Sequence changes in a 76-residue minibinder against a haloacid dehalogenase from Prolixibacteraceae

The site considered here poses two chemical problems at once. One part is helical and largely greasy, with alanine, glycine, leucine, phenylalanine and methionine exposed among a few charged residues. The other is a polar loop rich in glutamine, serine and asparagine, where much of what a binder can reach is backbone. A binder must cover the first with well-fitting nonpolar side chains and satisfy the second with hydrogen bonds. The target is a haloacid dehalogenase from Prolixibacteraceae. All structures here are models, and every statement about binding is a prediction derived from a computed score of the interface, not a measurement.

Target sequence: MSKSVLIFDLDNTIYPVSSIAEKLFEKLYAVIEKSGEYKGDFEAVKLEIQRTPFQKVAGAFSFSEQLLKDCMEVHINLTYDDPMQYFPDYELVRKLPQTKFLVTSGFSKLQHSKIDNLGIRNDFKEIVILDLQQSNETKKDIFKRLLEKYKLPKDEILIVGDDIKSEIQAGKELGIDTVIYDRLEKYTDLNFANKIDNFEELTKFL

Starting binder sequence: MKKKISFMELQLIFFKYLKANPDFKGGNEEDFKRVLVKLKKKYGPEKKLLKRLLRLFGFDYEEFEEEIEEIEEEEE

A model of the two together, with the target as the first chain:
Amino acid sequence: MSKSVLIFDLDNTIYPVSSIAEKLFEKLYAVIEKSGEYKGDFEAVKLEIQRTPFQKVAGAFSFSEQLLKDCMEVHINLTYDDPMQYFPDYELVRKLPQTKFLVTSGFSKLQHSKIDNLGIRNDFKEIVILDLQQSNETKKDIFKRLLEKYKLPKDEILIVGDDIKSEIQAGKELGIDTVIYDRLEKYTDLNFANKIDNFEELTKFL
Amino acid sequence: MKKKISFMELQLIFFKYLKANPDFKGGNEEDFKRVLVKLKKKYGPEKKLLKRLLRLFGFDYEEFEEEIEEIEEEEE
């Protein structure tokens, strides 16, 4: 079966989040530290923010209502303006003839700044950002909408992402073929027929 | 009178309920369930907003839905 359409995730699929994580959250950390309106150790708060959804961290460390509001304002207005680099093998993807879409979860302003900073905006026919502060949609809803908008045949679409619980699951539920990009070796102990470690292997699924 | 709650308002009210709960254990799953039921009863937010709230906090709505409905039935 020949694939004519590719749908990509952004974070940890096109670029490694770890390459920007520390600097990305500096503004947020400064607001939290200056406020002091939380319980527990500031260093523990910072560590937890890097691995846990923010609102859950705010609850666990008993953030004041005002601190929560201030942190949400930081997140909504956050951009990443320092140099970013995508995974080197993404260059192979850029050369592929398939029509490409980008579907990514995150704060809208931040995700757009990453896309512009990486210089990849023009690689995609459409970019959709799933921002839970602005939308009730799921990735499944977005995929359905793209299929309908562009009259895309399901059997010609390949969804590529790094997280089995997000875009991969949504693709499976819709009967759309998926590939797990496991460059970061999150699933080395699991045997997935559709797992790749680099984009050279992607051609096997096209 | 119907009052429409924005998602931001829902988050803040939910957070306020969590902090006021004497059994609150720092946002664990049981605390979230109890508070969610109270919030649902008091404000009647749309189901899609409740689903969105749970996803934001990293919880799976499908795991919660059946249990939440059981709690609601018991408290009637």
């Amino acid at each position: 079966m020949s694939k004519s359409v590719l749908i990509f995730d952004l974070d940890n699929t096109i670029y490694p989040v770890s390459s920007i994580a520390e600097k990305l959250f500096e503004k947020l950390y400064a607001v939290i530290e200056k406020s002091g309106e939380y319980k527990g150790d500031f260093e523990a708060v910072k560590l937890e923010i890097q691995r846990t959804p923010f609102q859950k961290v705010a609850g666990a460390f008993s953030f004041s209502e005002q601190l929560l509001k201030d942190c949400m304002e930081v997140h909504i207005n956050l951009t990443y303006d320092d140099p970013m680099q995508y995974f080197p093998d993404y260059e192979l993807v850029r050369k592929l003839p398939q029509t490409k879409f980008l579907v990514t979860s995150g704060f809208s302003k931040l995700q757009h700044s990453k896309i512009d900073n990486l210089g990849i905006r023009n690689d995609f026919k459409e970019i959709v950002i799933l921002d839970l502060q602005q939308s009730n949609e799921t990735k499944k809803d977005i995929f359905k909408r793209l299929l309908e908008k562009y009259k895309l045949p399901k059997d010609e679409i390949l969804i590529v992402g790094d997280d089995i619980k997000s875009e991969i699951q949504a693709g499976k539920e819709l009967g759309i073929d998926t590939v797990i990009y496991d460059r970061l070796e999150k699933y080395t102990d699991l045997n997935f027929a559709n797992k790749i470690d680099n984009f050279e292997e992607l051609t096997k699924f096209l | 009178m119907k009052k429409k709650i924005s998602f931001m308002e829902l988050q803040l009210i939910f957070f306020k309920y969590l902090k006021a709960n004497p059994d609150f254990k720092g946002g664990n799953e049981e605390d979230f369930k109890r508070v969610l039921v109270k919030l649902k009863k008091k404000y009647g937010p749309e189901k899609k907003l409740l689903k969105r709230l749970l996803r934001l906090f990293g919880f799976d709505y499908e795991e919660f839905e059946e249990e939440i409905e059981e709690i609601e039935e018991e408290e009637e």

In the starting model, binder helix 1 lay over the target's helical surface, with Leu12 on Leu68 and Lys69 and Phe15 on Ala58, Gly59, Phe63 and Leu68. Binder helix 3 faced the loop, where Arg52 hydrogen-bonded to the backbone of the target's Leu132, Gln133 and Ser135 and to Asn136. This design was the first baseline, and each step below was compared with the best design so far.

The first step made the edits Leu12Val + Arg52Lys, on helices 1 and 3. The variant was inferior by the score, and the baseline stood. Its model gave no dependable placement, so the new contacts cannot be read. Both edits shortened or simplified a side chain that had been in contact, which may have weakened both halves of the interface, but the pair was not separated.

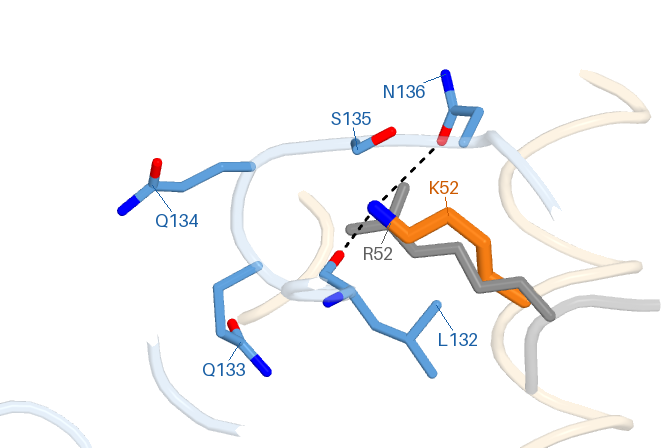
Close-up of Arg52Lys near the target's Leu132, Gln133, Gln134, Ser135 and Asn136, with the old side chain gray, the new one orange and the target's residues blue. These views use one predicted model apiece and draw its polar contacts as dashes; the discussion ignores those that don't recur across predictions.

The second step combined Phe24Tyr, in a binder loop, with Leu56Ala on helix 3. It was predicted to bind more tightly and became the baseline. Tyr24 kept the packing on the target's Gly59 and added a side-chain hydrogen bond to that residue's backbone. Ala56 gave up most of leucine's contact with Gln55 and Leu132. The tyrosine hydroxyl plausibly helped, though the effect of each edit alone is unknown.

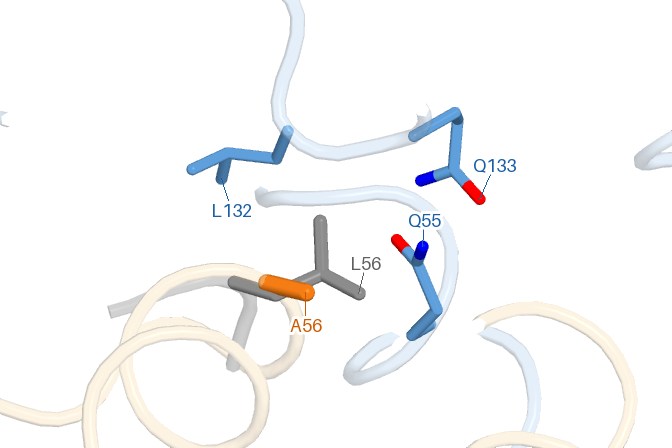
Close-up of Leu56Ala with the target's Gln55, Leu132 and Gln133.

Next came Arg55Asn + Phe57Ile, both on helix 3. This variant was computed to be strongly unfavorable, and the baseline was kept. There, Arg55 had packed on the target's Leu132 and hydrogen-bonded to the backbone of Asn136 and Glu137, while Phe57 had packed on Gln55. The variant's model was too uncertain to show what replaced them. Loss of arginine's reach and of phenylalanine's aromatic ring are both possible causes.

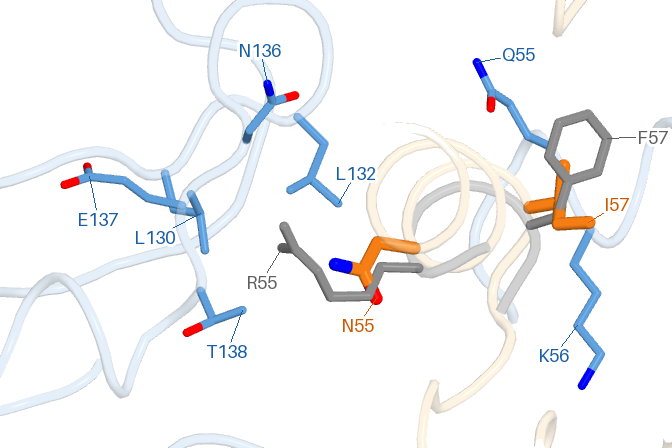
Close-up of Arg55Asn and Phe57Ile with the target's Gln55, Lys56, Leu130, Leu132, Asn136, Glu137 and Thr138.

The fourth step, Leu12Phe + Phe15His on helix 1, was superior by the score and was carried forward. Phe12 stayed on the target's Leu68 and Lys69, offering a larger nonpolar surface. His15 still packed on Ala58, Phe63 and Leu68, lost contact with Gly59 and Glu65, and gained a hydrogen bond to the backbone of Phe63. A polar ring that both packs and hydrogen-bonds may suit this spot, but the two edits were not tested apart.

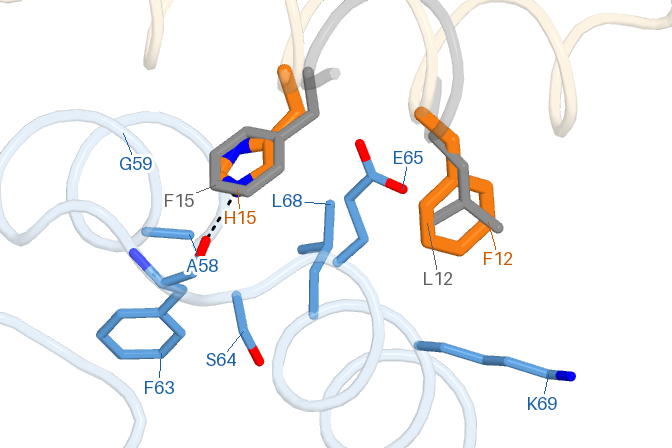
Close-up of Phe15His and Leu12Phe with the target's Ala58, Gly59, Phe63, Ser64, Glu65, Leu68 and Lys69.

The fifth step made three edits, Phe32Tyr + Lys33Ala on helix 2 and Glu67Asp on helix 4. The result was predicted to bind more tightly, and it became the baseline. None of the three original residues had a steady contact with the target. Tyr32 now packed on Lys56, as did the unedited Phe59, whereas positions 33 and 67 remained out of contact. The added cover on Lys56 is a possible reason for the gain.

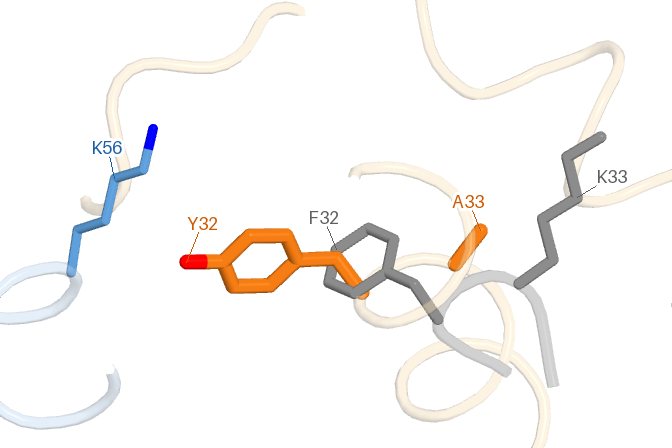
Close-up of Phe32Tyr and Lys33Ala with the target's Lys56.

Phe7Trp + Lys19Glu, both on helix 1, followed. The variant was far inferior by the score and was not adopted. In the baseline, Phe7 packed on the target's Leu132 and Gln133, and Lys19 packed on Ser62 and Phe63 while hydrogen-bonding to the backbone of Phe63. No reliable pose emerged for the variant. Glu19 would have placed a negative charge beside a partly nonpolar patch, which may have been costly, as may the bulkier tryptophan.

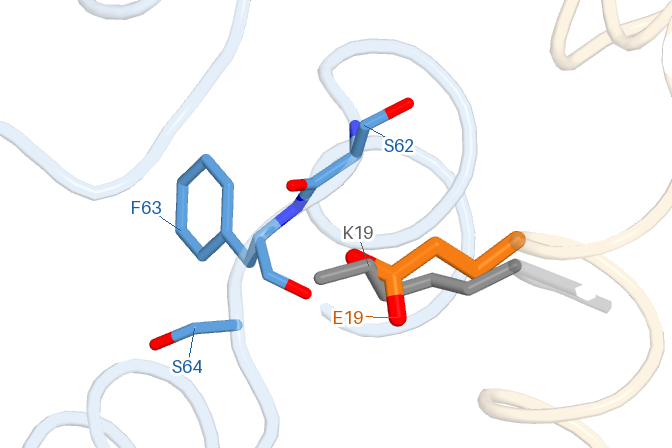
Close-up of Lys19Glu with the target's Ser62, Phe63 and Ser64.

The seventh step paired Arg52Asp with Phe57Met on helix 3. It was computed to be highly unfavorable, so the baseline did not change. Arg52 had held the target's loop through its hydrogen bonds to the backbone of Leu132, Gln133 and Ser135 and to Asn136; Phe57 had packed on Gln55 and Lys56. The variant's placement was again unreliable. Aspartate is shorter than arginine and carries the opposite charge, so it probably could not replace that network, although Phe57Met may have contributed.

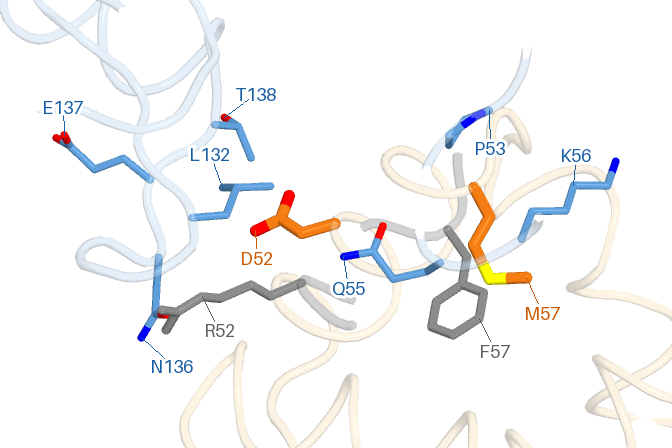
Close-up of Arg52Asp and Phe57Met with the target's Pro53, Gln55, Lys56, Leu132, Asn136, Glu137 and Thr138.

Lys16Ala, on helix 1, and Gly26Gln, in a loop, were then tried together. The score was essentially unchanged, and the baseline was retained. Ala16 lost the packing that Lys16 had made on the target's Glu65, and Gln26 lost a marginal contact with Lys56. Phe12 picked up contact with Glu65. The original contacts at positions 16 and 26 therefore appear to have mattered little, unless two opposing effects cancelled.

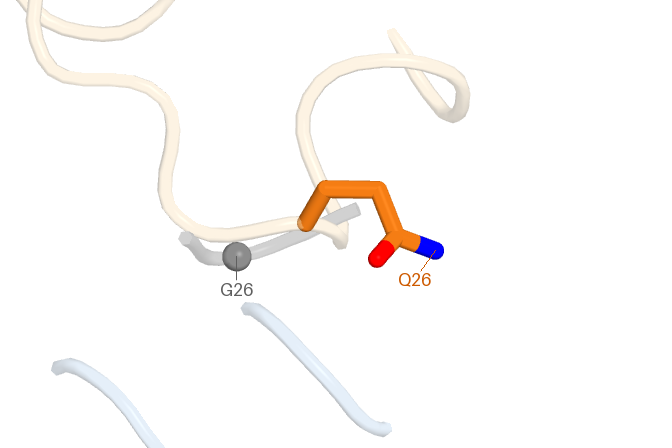
Close-up of Gly26Gln, with the old binder laid onto the new pose and no target residue close enough to be drawn.

The ninth step was His15Trp + Gly26Arg + Lys48Glu. It was predicted to bind much more weakly, and the baseline stayed in place. Trp15 exchanged the hydrogen bond to the backbone of Phe63 for one to the backbone of Ala58 and packed more widely, reaching Ser64 and Glu65. Arg26 packed on Ala60, and the unedited Lys16 formed a salt bridge with Glu65. Against this, Glu48 nearly lost Asn136, Lys19 lost its packing on Phe63, and Phe57 left Lys56. These contacts do not account for so large a drop.

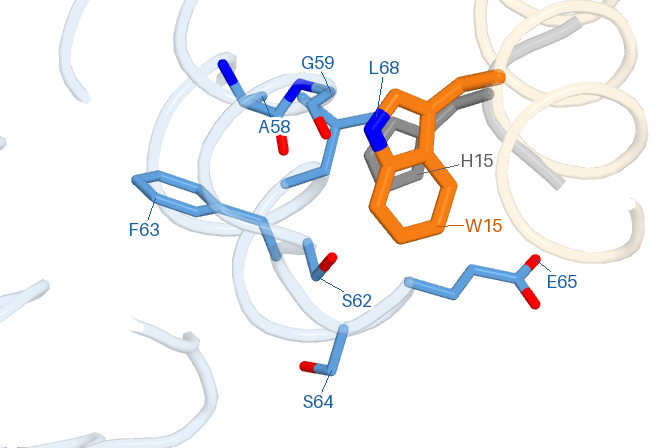
Close-up of His15Trp with the target's Ala58, Gly59, Ser62, Phe63, Ser64, Glu65 and Leu68.

Arg55Tyr + Ala56Gly, neighbors on helix 3, came next. The pair was far inferior by the score, and the baseline was left as it was. Arg55 had packed on Leu132 and hydrogen-bonded to the backbone of Asn136 and Glu137; Ala56 had made only marginal contact. The variant's pose could not be trusted. Tyrosine lacks arginine's charge, and glycine tends to loosen a helix, so either edit could have done the harm.

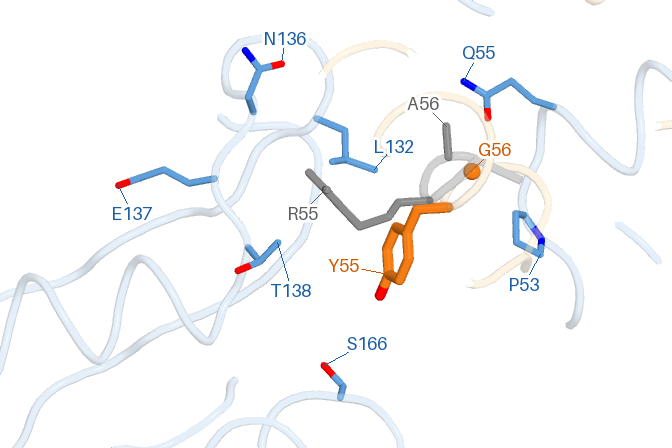
Close-up of Arg55Tyr and Ala56Gly, with the variant laid onto the earlier design's pose and the target's Pro53, Gln55, Leu132, Asn136, Glu137, Thr138 and Ser166 drawn.

The eleventh step, Phe12Ile + Tyr32Phe, made no real difference to the score, and the baseline remained. Ile12 kept Leu68 and Lys69 and added Glu65, while Met8 reached the target's Met72. On the other side, Phe32 lost the contact that Tyr32 had made with Lys56, and Phe57 also withdrew from Lys56. Gains and losses may have balanced, with isoleucine still large enough to cover Leu68.

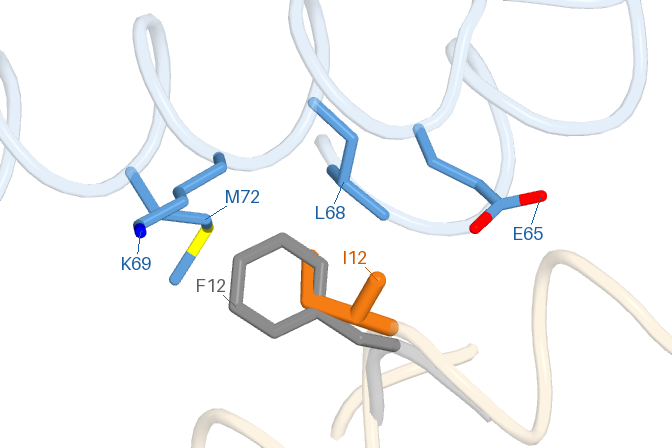
Close-up of Phe12Ile with the target's Glu65, Leu68, Lys69 and Met72.

Tyr24Arg + Gly26Tyr + Arg52Leu were introduced together. The variant was computed to be strongly unfavorable and was set aside. Arg24 lost Gly59, although Tyr26 packed there and on Ala60. Leu52 packed on Leu132, Asn136 and Thr138 but could make none of arginine's side-chain hydrogen bonds to the loop. Nearby, Gln11 lost its bond to Gln133, and Lys48 and Arg55 lost their packing. The backbone of Phe7 gained a hydrogen bond to Asn136. Leaving the polar loop unsatisfied is a likely part of the cost, but three edits were involved.

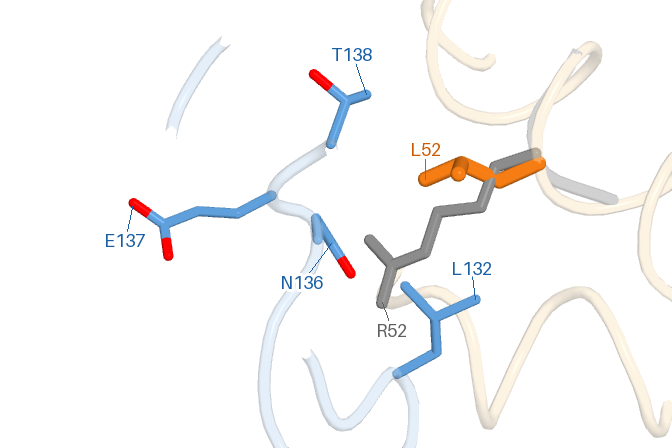
Close-up of Arg52Leu, with the old binder laid onto the new pose and the target's Leu132, Asn136, Glu137 and Thr138 drawn.

The thirteenth step placed Gln11Trp and Lys16Arg on helix 1. It was predicted to bind far more weakly, and the baseline was not replaced. Gln11 had hydrogen-bonded to the target's Gln55 and Gln133; Trp11 packed on Gln55, Leu68 and Met72 instead. Arg16 formed a salt bridge with Glu65, and Phe7 lost Leu132. The exchange of a polar side chain for a bulky one that could not keep both bonds may explain some of the loss.

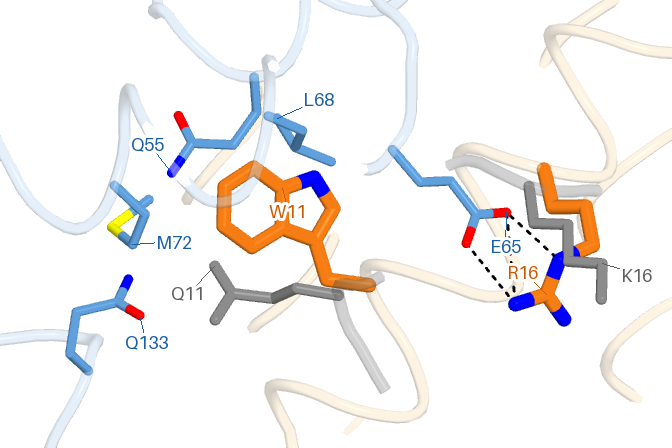
Close-up of Gln11Trp and Lys16Arg with the target's Gln55, Glu65, Leu68, Met72 and Gln133.

Lys16Arg returned in the following step, now with Arg52Asn. The score hardly moved, and the baseline was kept. Arg16 again formed a salt bridge with Glu65. Asn52 retained hydrogen bonds to the backbone of Ser135 and to Asn136 but lost those to Leu132 and Gln133. Lys19 moved its hydrogen bond to the backbone of Ser62, and Arg55 lost its bond to Asn136 while packing on Thr138. A small polar side chain at 52 may preserve enough of the loop contact, perhaps aided by the salt bridge.

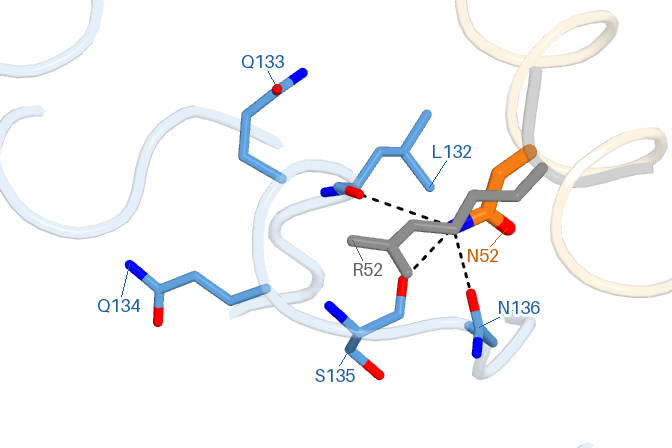
Close-up of Arg52Asn with the target's Leu132, Gln133, Gln134, Ser135 and Asn136.

The fifteenth step, Lys48Tyr + Phe57Pro on helix 3, was far inferior by the score, so the baseline carried on. Lys48 had packed on the target's Asn136 and Phe57 on Gln55 and Lys56. The model offered no trustworthy pose for the variant. Proline removes the aromatic ring and disrupts helical hydrogen bonding, a probable source of trouble, though Lys48Tyr cannot be excluded.

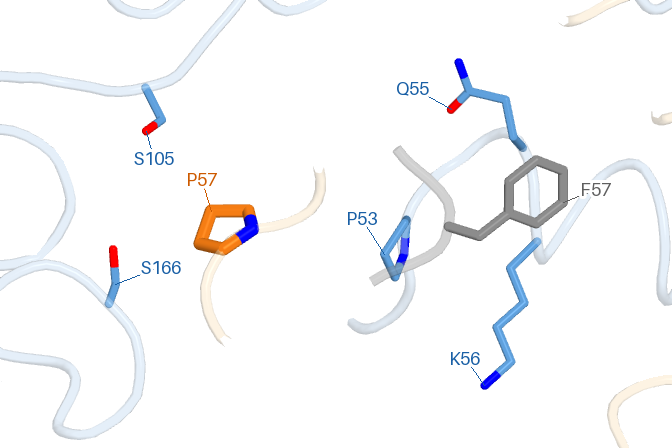
Close-up of Phe57Pro, with the variant laid onto the earlier design's pose and the target's Pro53, Gln55, Lys56, Ser105 and Ser166 drawn.

His15Phe + Tyr24Phe then restored the starting residues at two positions. The variant was predicted to bind more weakly, and the baseline held. Phe15 still packed on Ala58, Phe63 and Leu68 but lost the hydrogen bond to the backbone of Phe63. Phe24 lost its contact with Gly59, and Arg55 lost its bond to the backbone of Asn136. Both edits removed a polar group, which is consistent with the earlier gains at these positions.

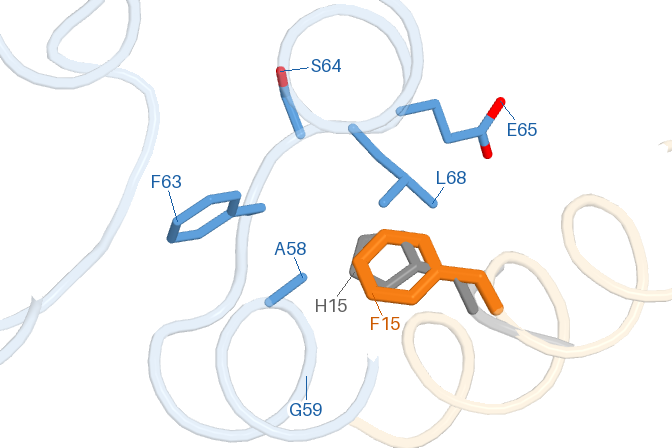
Close-up of His15Phe with the target's Ala58, Gly59, Phe63, Ser64, Glu65 and Leu68.

The seventeenth step combined Lys19Ile, on helix 1, with Asn21Ser, in the loop after it. It was superior by the score and replaced the baseline. Ile19 packed on Ser62 but gave up lysine's contacts with Phe63, including the backbone hydrogen bond. Position 21 touched nothing before or after. Elsewhere, Met8 and Phe12 reached Met72 and Leu18 reached Gly59, while Phe57 lost Lys56. A nonpolar side chain at 19 may have let helix 1 settle more closely on the greasy surface.

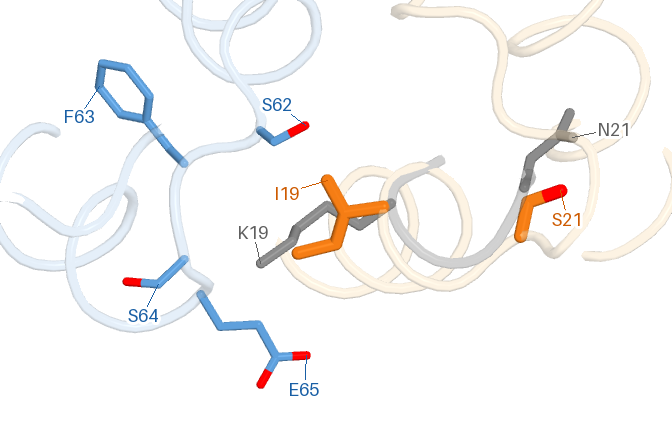
Close-up of Lys19Ile and Asn21Ser with the target's Ser62, Phe63, Ser64 and Glu65.

That design was the best overall, and it is predicted to bind far more tightly than the starting one.

Final binder sequence: MKKKISFMELQFIFHKYLIASPDYKGGNEEDYARVLVKLKKKYGPEKKLLKRLLRAFGFDYEEFEEDIEEIEEEEE

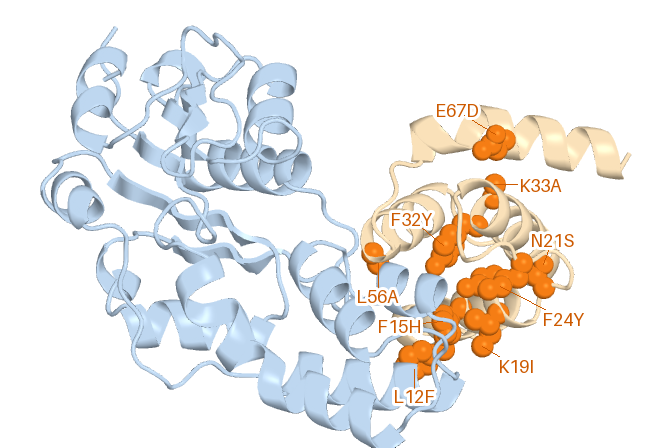
The whole final complex, with the target pale blue, the binder pale orange and the side chains that differ from the start shown as orange spheres.

Taken together, the predictions favor a binder that treats the two parts of this target differently. Over the helical surface, position 12 should carry a large nonpolar side chain: phenylalanine or isoleucine served, while valine appeared only in a weaker pair. Position 15 favors histidine, which packs and also hydrogen-bonds to the backbone of Phe63; phenylalanine and tryptophan there came with losses. Position 24 favors tyrosine, for its contact with Gly59, over phenylalanine or arginine. Position 19 accepts lysine or, better, isoleucine, but glutamate is best avoided. Position 11 favors glutamine, which bridges Gln55 and Gln133, over tryptophan.

Facing the loop, position 52 needs a side chain that can hydrogen-bond to the backbone around Ser135 and to Asn136. Arginine did this most fully and asparagine was tolerated, whereas aspartate and leucine came with large losses. Arginine at 55 and phenylalanine at 57 are best left alone, since every variant containing a change at either was far worse. Position 16 is more forgiving, as alanine and arginine each appeared in variants that scored about the same. Most edits were tested in combination, so these preferences remain inferences about single positions, and none has been confirmed by experiment.